The target is an Arm DNA-binding domain-containing protein from Cytophagia, and the sequence used here may represent one domain of it. The site combines a helical surface with a nearby strand and adjoining loops.

Target sequence: MKITTYNRMEVLFRLRTARANDKKATIYCRCTVDGARGPEKSLNIHINKCEWNARQQQVASKDTMAAKTINIRLKEIGLSFDNAYLQLYQIGQDVTPQKLIAMVFGQPEKKLLDKAYRLFMSGL

Starting nanobody (VHH, 118 residues): QVQLVETGGGLVQPGGSLKLSCAASGSISSFDYLGWYRQAPGKQRELVATMLNGGYTDSEDSVKGRFTISRDNAKNTVYLQMNSLKPEDTAVYYCNAGRIIGGALEYWGQGTQVTVSS

Structure prediction before any mutation:
Amino acid sequence: MKITTYNRMEVLFRLRTARANDKKATIYCRCTVDGARGPEKSLNIHINKCEWNARQQQVASKDTMAAKTINIRLKEIGLSFDNAYLQLYQIGQDVTPQKLIAMVFGQPEKKLLDKAYRLFMSGL
Amino acid sequence: QVQLVETGGGLVQPGGSLKLSCAASGSISSFDYLGWYRQAPGKQRELVATMLNGGYTDSEDSVKGRFTISRDNAKNTVYLQMNSLKPEDTAVYYCNAGRIIGGALEYWGQGTQVTVSS
Repeated sequence: MKITTYNRMEVLFRLRTARANDKKATIYCRCTVDGARGPEKSLNIHINKCEWNARQQQVASKDTMAAKTINIRLKEIGLSFDNAYLQLYQIGQDVTPQKLIAMVFGQPEKKLLDKAYRLFMSGL
Repeated sequence: QVQLVETGGGLVQPGGSLKLSCAASGSISSFDYLGWYRQAPGKQRELVATMLNGGYTDSEDSVKGRFTISRDNAKNTVYLQMNSLKPEDTAVYYCNAGRIIGGALEYWGQGTQVTVSS
């Protein structure tokens, strides 16, 4: 199978704090396509800053269910961006960070599909 | 406030099977993770099996293929099916559940003893 080279997409997880010197931070997600940065999206996951490994893009290893769950979720989000990218490419639409974030986290396009699905099922 | 209660532990011969249950006092659909730890005498507590809210499951290498985690949302219960039990599986097994989204919440059961006699 031959896969055509796609636009350069990068997904980055970053910590943000509500206040300076907080020990805890929230994990945010940002998508970049060909140097164009999309909006940051909160994952609403709160961790101690010392637990974060920015180079590896994950919570530093502790053998706890919470840490494993966070790291699995970060990996799943990354895969969701890959899938969203391939879907846009396959149907010939432009790939932008805004579209990718909407597909991975968004409600507007999902709401429209859910609404159309419900109307279809009610007509049967 | 959610309470977790483990049942199903006991004495079993090597090669035998047990099914542990963890009944929750509230809905388990709101948790981001559900699962089991165990602690053998004189050892640190170790993770055994994990279930994410989306249905993804995983287990420790030493029990993979022998232990299966599952759940019944209608009964608010998570299970651990333990097959081909070995003496080294002897431990107190703890149910654990929590959320990573919207603030950290974590609940523990009091544990159930599993003893695999040699």

Residues are numbered sequentially along each chain, not by an antibody scheme. All structures and changes in binding are computational predictions, and none has been checked by measurement.

In the starting model, nanobody Tyr33, Tyr37, Leu47, Thr50 and Asn96 surround Met65 of the target helix, and Tyr37 also hydrogen-bonds to its backbone. Leu52 and Tyr56 of CDR2 lie further along the helix, against target Ile72, while CDR3 reaches target Asn44 and Ile45. This design is the first baseline, and each round mutates the best nanobody so far.

Round 1 makes Tyr56→Phe in CDR2, and predicted binding is essentially unchanged. The tyrosine rests against target Ile72, whereas the phenylalanine only grazes it. The hydroxyl appears to contribute little, and the baseline keeps its tyrosine.

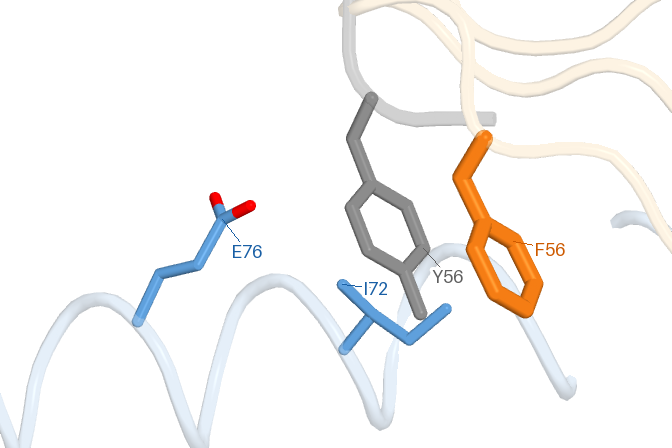
Tyr56→Phe beside target Ile72 and Glu76, with the old side chain in gray, the new one in orange and target residues in blue. Dashes in these pictures mark polar contacts in a single prediction; the text counts only contacts that most of the models share.

Round 2 combines Asp32→Gly in CDR1 with Gly102→Ala in CDR3, and predicted affinity falls sharply. In the baseline, Asp32 brushes target Thr69, and Gly102 forms a backbone-to-backbone hydrogen bond with target Asn44. The variant has no reliable placement. A methyl group might crowd that close backbone approach, but either mutation could be responsible.

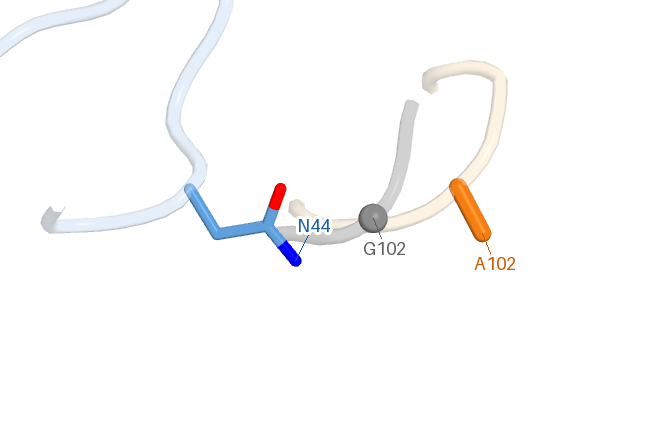
Gly102→Ala near target Asn44, with the variant superimposed on the baseline pose.

In round 3, Tyr56→Gly and Ile100→Leu make the modelled interaction much weaker. Glycine removes the ring that meets target Ile72, while leucine reshapes the CDR3 side chain lying against target Ile45, Thr69 and Ile70. Two packing sites are altered at once, and no dependable binding mode emerges.

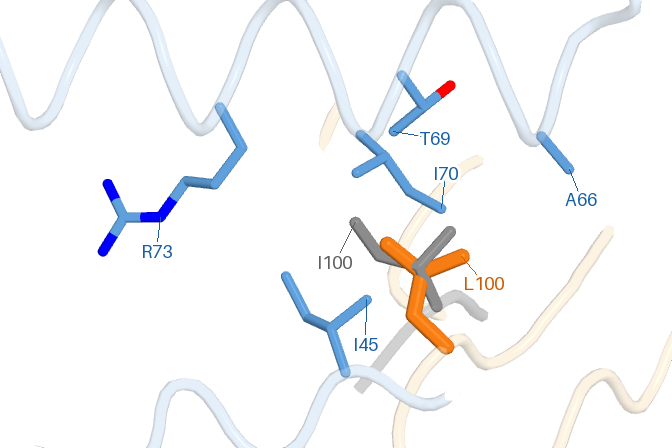
Ile100→Leu among target Ile45, Ala66, Thr69, Ile70 and Arg73.

Round 4 pairs Tyr33→Leu with Gly102→Leu and is predicted to weaken binding greatly. Tyr33 of CDR1 spans target Met65, Ala66 and Thr69, a patch that leucine may cover less well than a flat ring. The second leucine adds bulk beside the hydrogen bond to target Asn44. The variant's position is too uncertain to assign contacts.

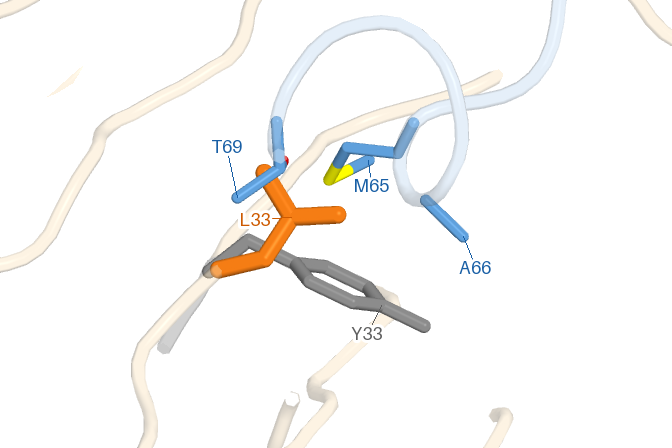
Tyr33→Leu with target Met65, Ala66 and Thr69, the variant overlaid on the baseline pose.

With Tyr33→Arg and Leu52→Val in round 5, predicted binding is strongly reduced. Arginine brings a flexible, charged chain to the uncharged patch around target Met65, and valine shortens the residue that meets target Thr69 and Ile72. The model finds no convincing arrangement, and the two effects cannot be separated.

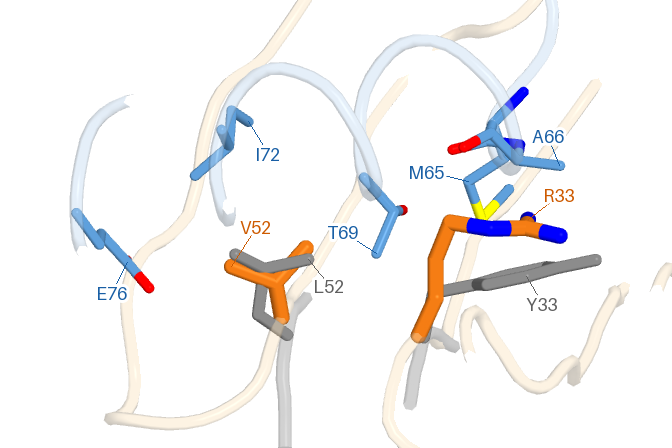
Tyr33→Arg and Leu52→Val, overlaid on the baseline pose, near target Met65, Ala66, Thr69, Ile72 and Glu76.

Round 6 tests Asp32→Gly together with Ile100→Leu, and predicted affinity falls. The docking is again uncertain. Leucine has the volume of isoleucine but branches differently, so it may fit less well between target Ile45 and Ile70. Glycine could also loosen CDR1, and neither mutation is tested alone.

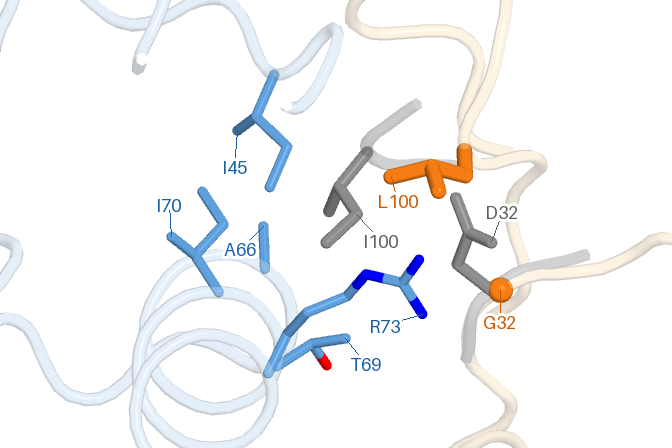
Ile100→Leu and Asp32→Gly, placed on the baseline pose, with target Ile45, Ala66, Thr69, Ile70 and Arg73.

Round 7 introduces Tyr33→Arg with Gly103→Thr, and the modelled interaction gets far weaker, leaving no well-defined complex. Gly103 of CDR3 makes only glancing contact with target His46. Tyr33 has much more packing to lose, which makes its replacement the likelier cause.

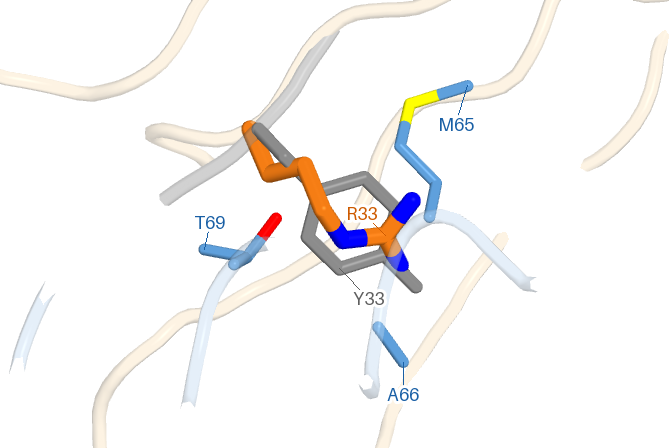
Tyr33→Arg beside target Met65, Ala66 and Thr69, with the variant set on the baseline pose.

In round 8, Leu52→Ile alone is predicted to weaken binding. The leucine sits against target Thr69 and Ile72, but its isomer cannot be placed with confidence. Hydrophobicity is nearly the same, so the exact shape of the side chain probably matters here.

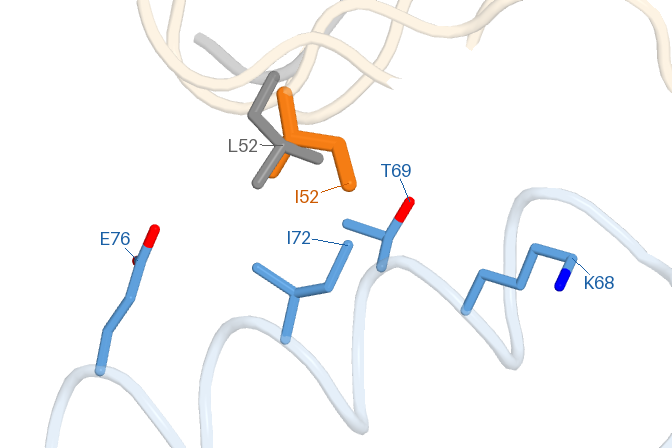
Leu52→Ile, superimposed on the baseline pose, near target Lys68, Thr69, Ile72 and Glu76.

Round 9 makes Gly35→Trp and Ile101→Thr, and predicted affinity drops steeply. Gly35 lies just within reach of target Met65, so a tryptophan could fill the space that the methionine occupies. Threonine also makes the CDR3 contact with target Asn44 more polar. Without a trustworthy model of the complex, both explanations remain open.

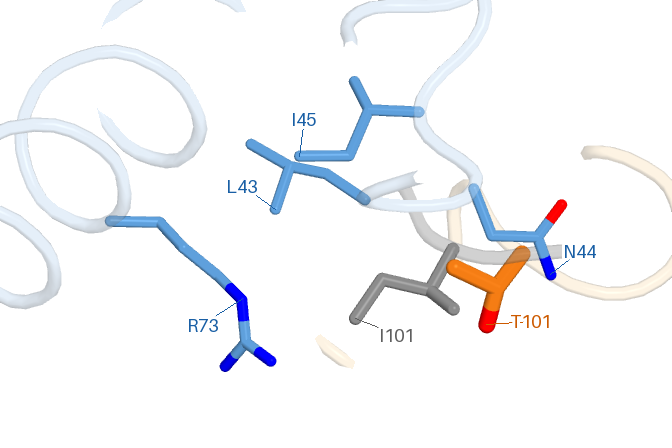
Ile101→Thr on the baseline pose, with target Leu43, Asn44, Ile45 and Arg73.

Tyr33→Gly is the sole mutation of round 10, and predicted binding is greatly reduced. The ring that covers target Met65, Ala66 and Thr69 is gone, and the nanobody no longer settles in a definite position. This isolates Tyr33 as important, most likely through that packing.

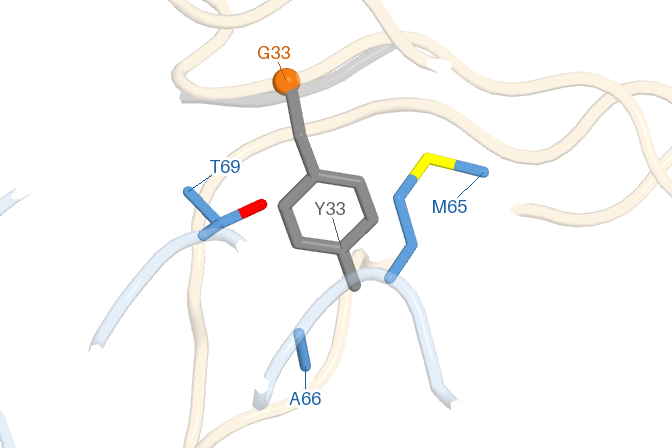
Tyr33→Gly with target Met65, Ala66 and Thr69, the variant overlaid on the baseline pose.

Round 11 combines Asp32→Asn and Leu52→Phe, leaving predicted affinity about level. The nanobody, however, docks differently. Asn32 hydrogen-bonds to the backbone of target Met103, and Phe52 exchanges target Thr69 and Ile72 for Leu88, Lys99, Ala102 and Met103. The result therefore says little about their fit at the original site, and the starting design remains the baseline.

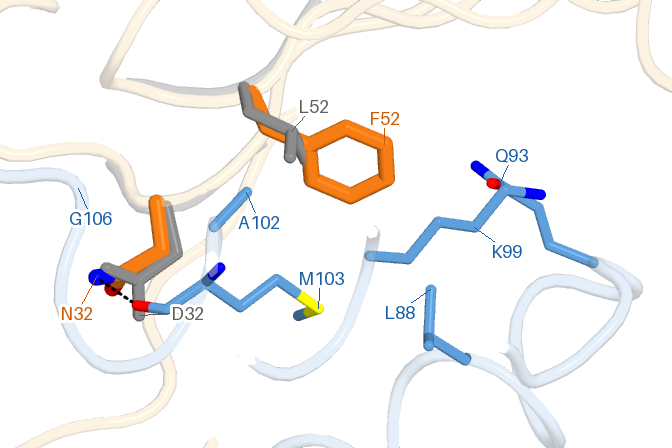
Leu52→Phe and Asp32→Asn near target Leu88, Lys99, Ala102 and Met103, with the earlier nanobody laid onto the new pose.

In round 12, Phe31→Leu in CDR1 and Thr57→Ala in CDR2 make the modelled interaction stronger. Neither position touches the target consistently, before or after. Elsewhere, Leu47 loses its packing against target Lys68, and Ile101 loosens from target Asn44. The contacts do not explain the gain, which may be an indirect effect on loop shape. Both mutations enter the baseline.

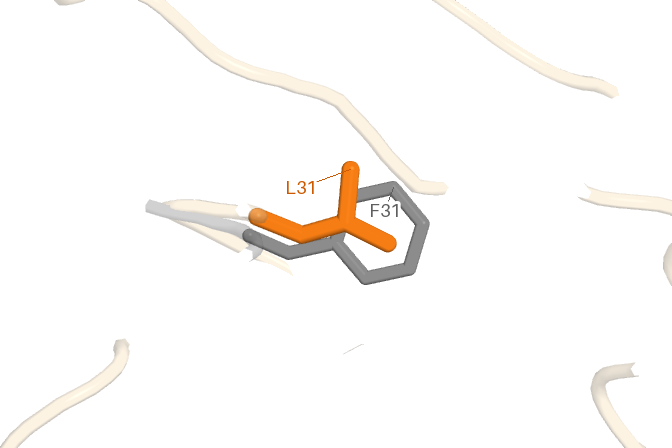
Phe31→Leu, with no target residue close enough to be drawn.

Round 13 tests Asp58→Tyr with Gly102→Phe, and predicted affinity falls substantially. Asp58 of CDR2 gives up a salt bridge to target Lys68, and the tyrosine meets Ile72 instead. Phe102 rests on target Ile47 in place of the backbone bond to Asn44. The nanobody shifts: Leu52 and Tyr56 reach target Glu76, but Tyr37 and Thr50 lose their hydrogen bond and packing, respectively, with target Met65. The new contacts apparently cannot replace the original anchors.

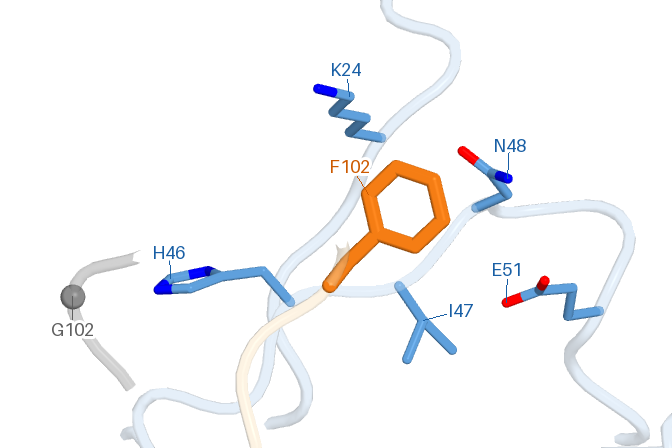
Gly102→Phe near target His46, Ile47 and Asn48, with the earlier nanobody laid onto the new pose.

Round 14 trims CDR3 with Ile101→Val and Ala104→Gly, and predicted binding is improved. Ile101 only skims target Leu43, Asn44 and Ile45, whereas valine packs against Asn44. Neighboring Ile100 gains target Arg73 and loses Ala66, while position 104 has no steady contact in either form. The smaller residues may let the loop seat better, though neither can be credited alone. Both are carried forward.

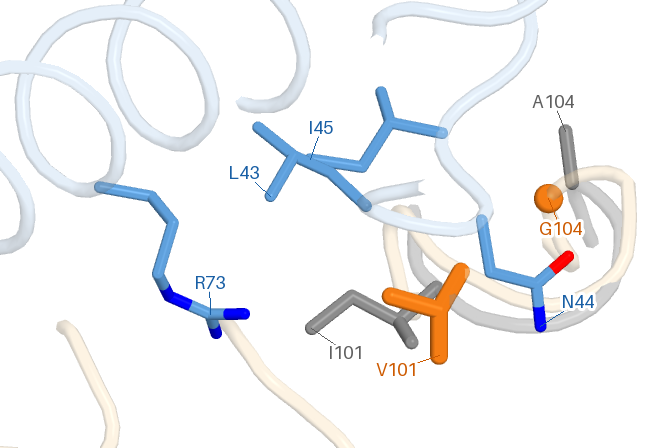
Ile101→Val and Ala104→Gly, with target Leu43, Asn44, Ile45 and Arg73.

In round 15, Gly103→Thr leaves predicted binding about the same. The marginal contact with target His46 disappears at no evident cost. Although the baseline now differs, this tolerance points to Tyr33→Arg as the main problem in round 7. Gly103 is retained.

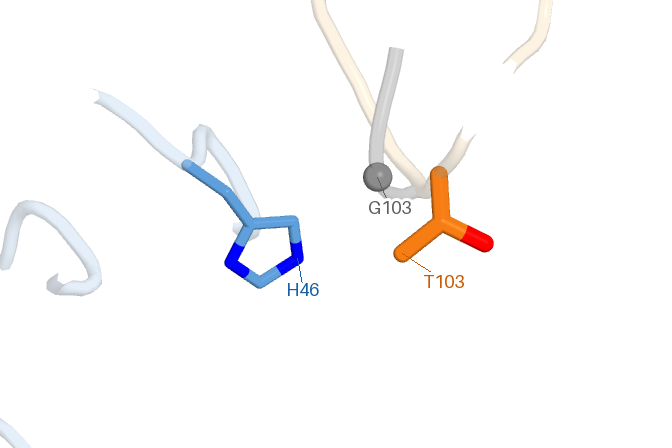
Gly103→Thr beside target His46.

Round 16 pairs Tyr33→Ser with Tyr56→His, and the modelled interaction weakens markedly. Serine is too short to cover target Met65, Ala66 and Thr69, and histidine offers target Ile72 a smaller, more polar ring. No reliable complex is obtained, as with the other replacements of Tyr33, though histidine may contribute.

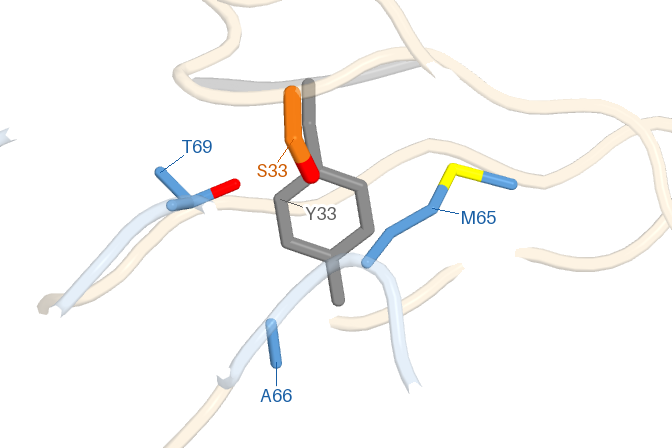
Tyr33→Ser, superimposed on the baseline pose, with target Met65, Ala66 and Thr69.

Round 17 makes Leu52→Thr, which is predicted to strengthen binding. Threonine keeps the contact with target Thr69 but releases Ile72. Tyr56 gains target Lys68 and Ile100 regains target Ala66, while Leu47 leaves target Thr64 and Asp58 loses its salt bridge to target Lys68. Threonine branches like the isoleucine of round 8, so its smaller size or its polarity is the likelier advantage, perhaps letting neighboring residues settle against the helix. It joins the baseline.

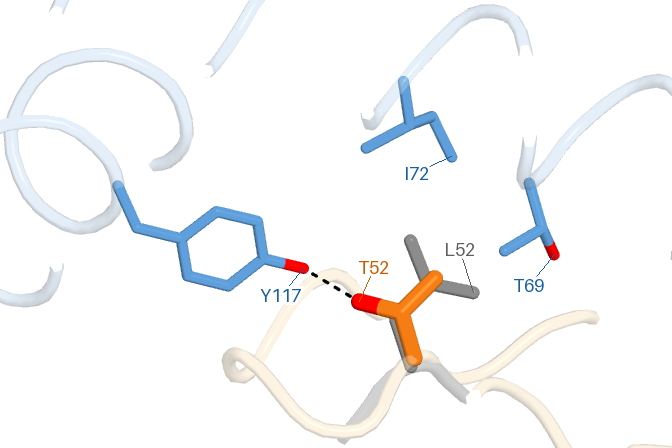
Leu52→Thr near target Thr69, Ile72 and Tyr117, with the earlier nanobody laid onto the new pose.

In round 18, Gly54→Asn and Tyr56→Ile reduce predicted affinity. Position 54 of CDR2, previously without a steady contact, gains a hydrogen bond to target Glu76. Ile56 keeps target Ile72 and adds Glu76 but loses Lys68, which Leu47 now meets. Losing the aromatic ring or the flexible glycine may outweigh these additions, and neither mutation is kept.

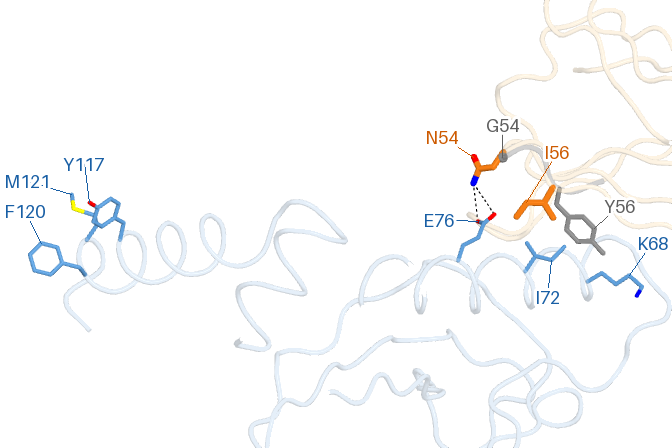
Tyr56→Ile and Gly54→Asn, with target Lys68, Ile72, Glu76 and Tyr117.

The best design overall is that of round 17, carrying Phe31→Leu, Leu52→Thr, Thr57→Ala, Ile101→Val and Ala104→Gly. Its predicted binding is much stronger than that of the starting nanobody, and its interface is modelled with confidence.

Final sequence: QVQLVETGGGLVQPGGSLKLSCAASGSISSLDYLGWYRQAPGKQRELVATMTNGGYADSEDSVKGRFTISRDNAKNTVYLQMNSLKPEDTAVYYCNAGRIVGGGLEYWGQGTQVTVSS

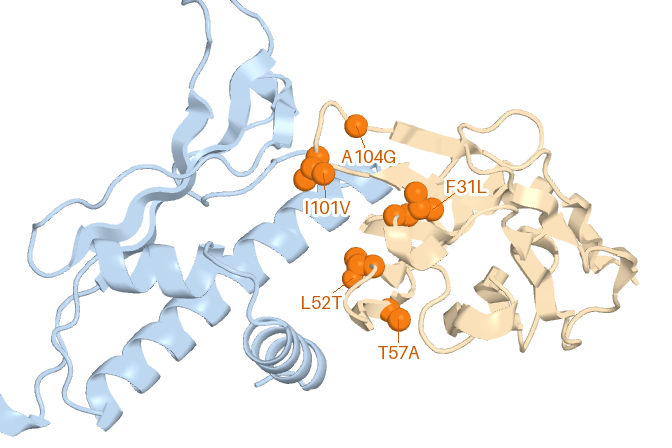
The final complex, with the target in pale blue, the nanobody in pale orange and the mutated side chains as orange spheres.

Against this target, the predictions favor a binder that encloses target Met65, with the Tyr33 ring across the helix, Tyr37 hydrogen-bonded to the target backbone, and Leu47 and Thr50 alongside. Further along, they favor a small, polar threonine at 52 against target Thr69 and an aromatic residue at 56 over target Lys68 and Ile72. In CDR3, the preferred arrangement has Ile100 wedged between target Ile45 and the helix, a compact valine at 101, and Gly102 bonded to the backbone of target Asn44. Nanobody Asp32 and Glu60 add salt bridges to target Arg73 and Lys68 in the final model, although their contribution is not isolated.

The predictions argue most clearly against removing the Tyr33 ring or placing isoleucine at 52. On the evidence of paired mutations only, they also disfavor side chains at 102, bulk at 35 and leucine at 100. Here, the computed gains come from modestly smaller side chains around an intact core, while added contacts alone do not ensure stronger predicted binding.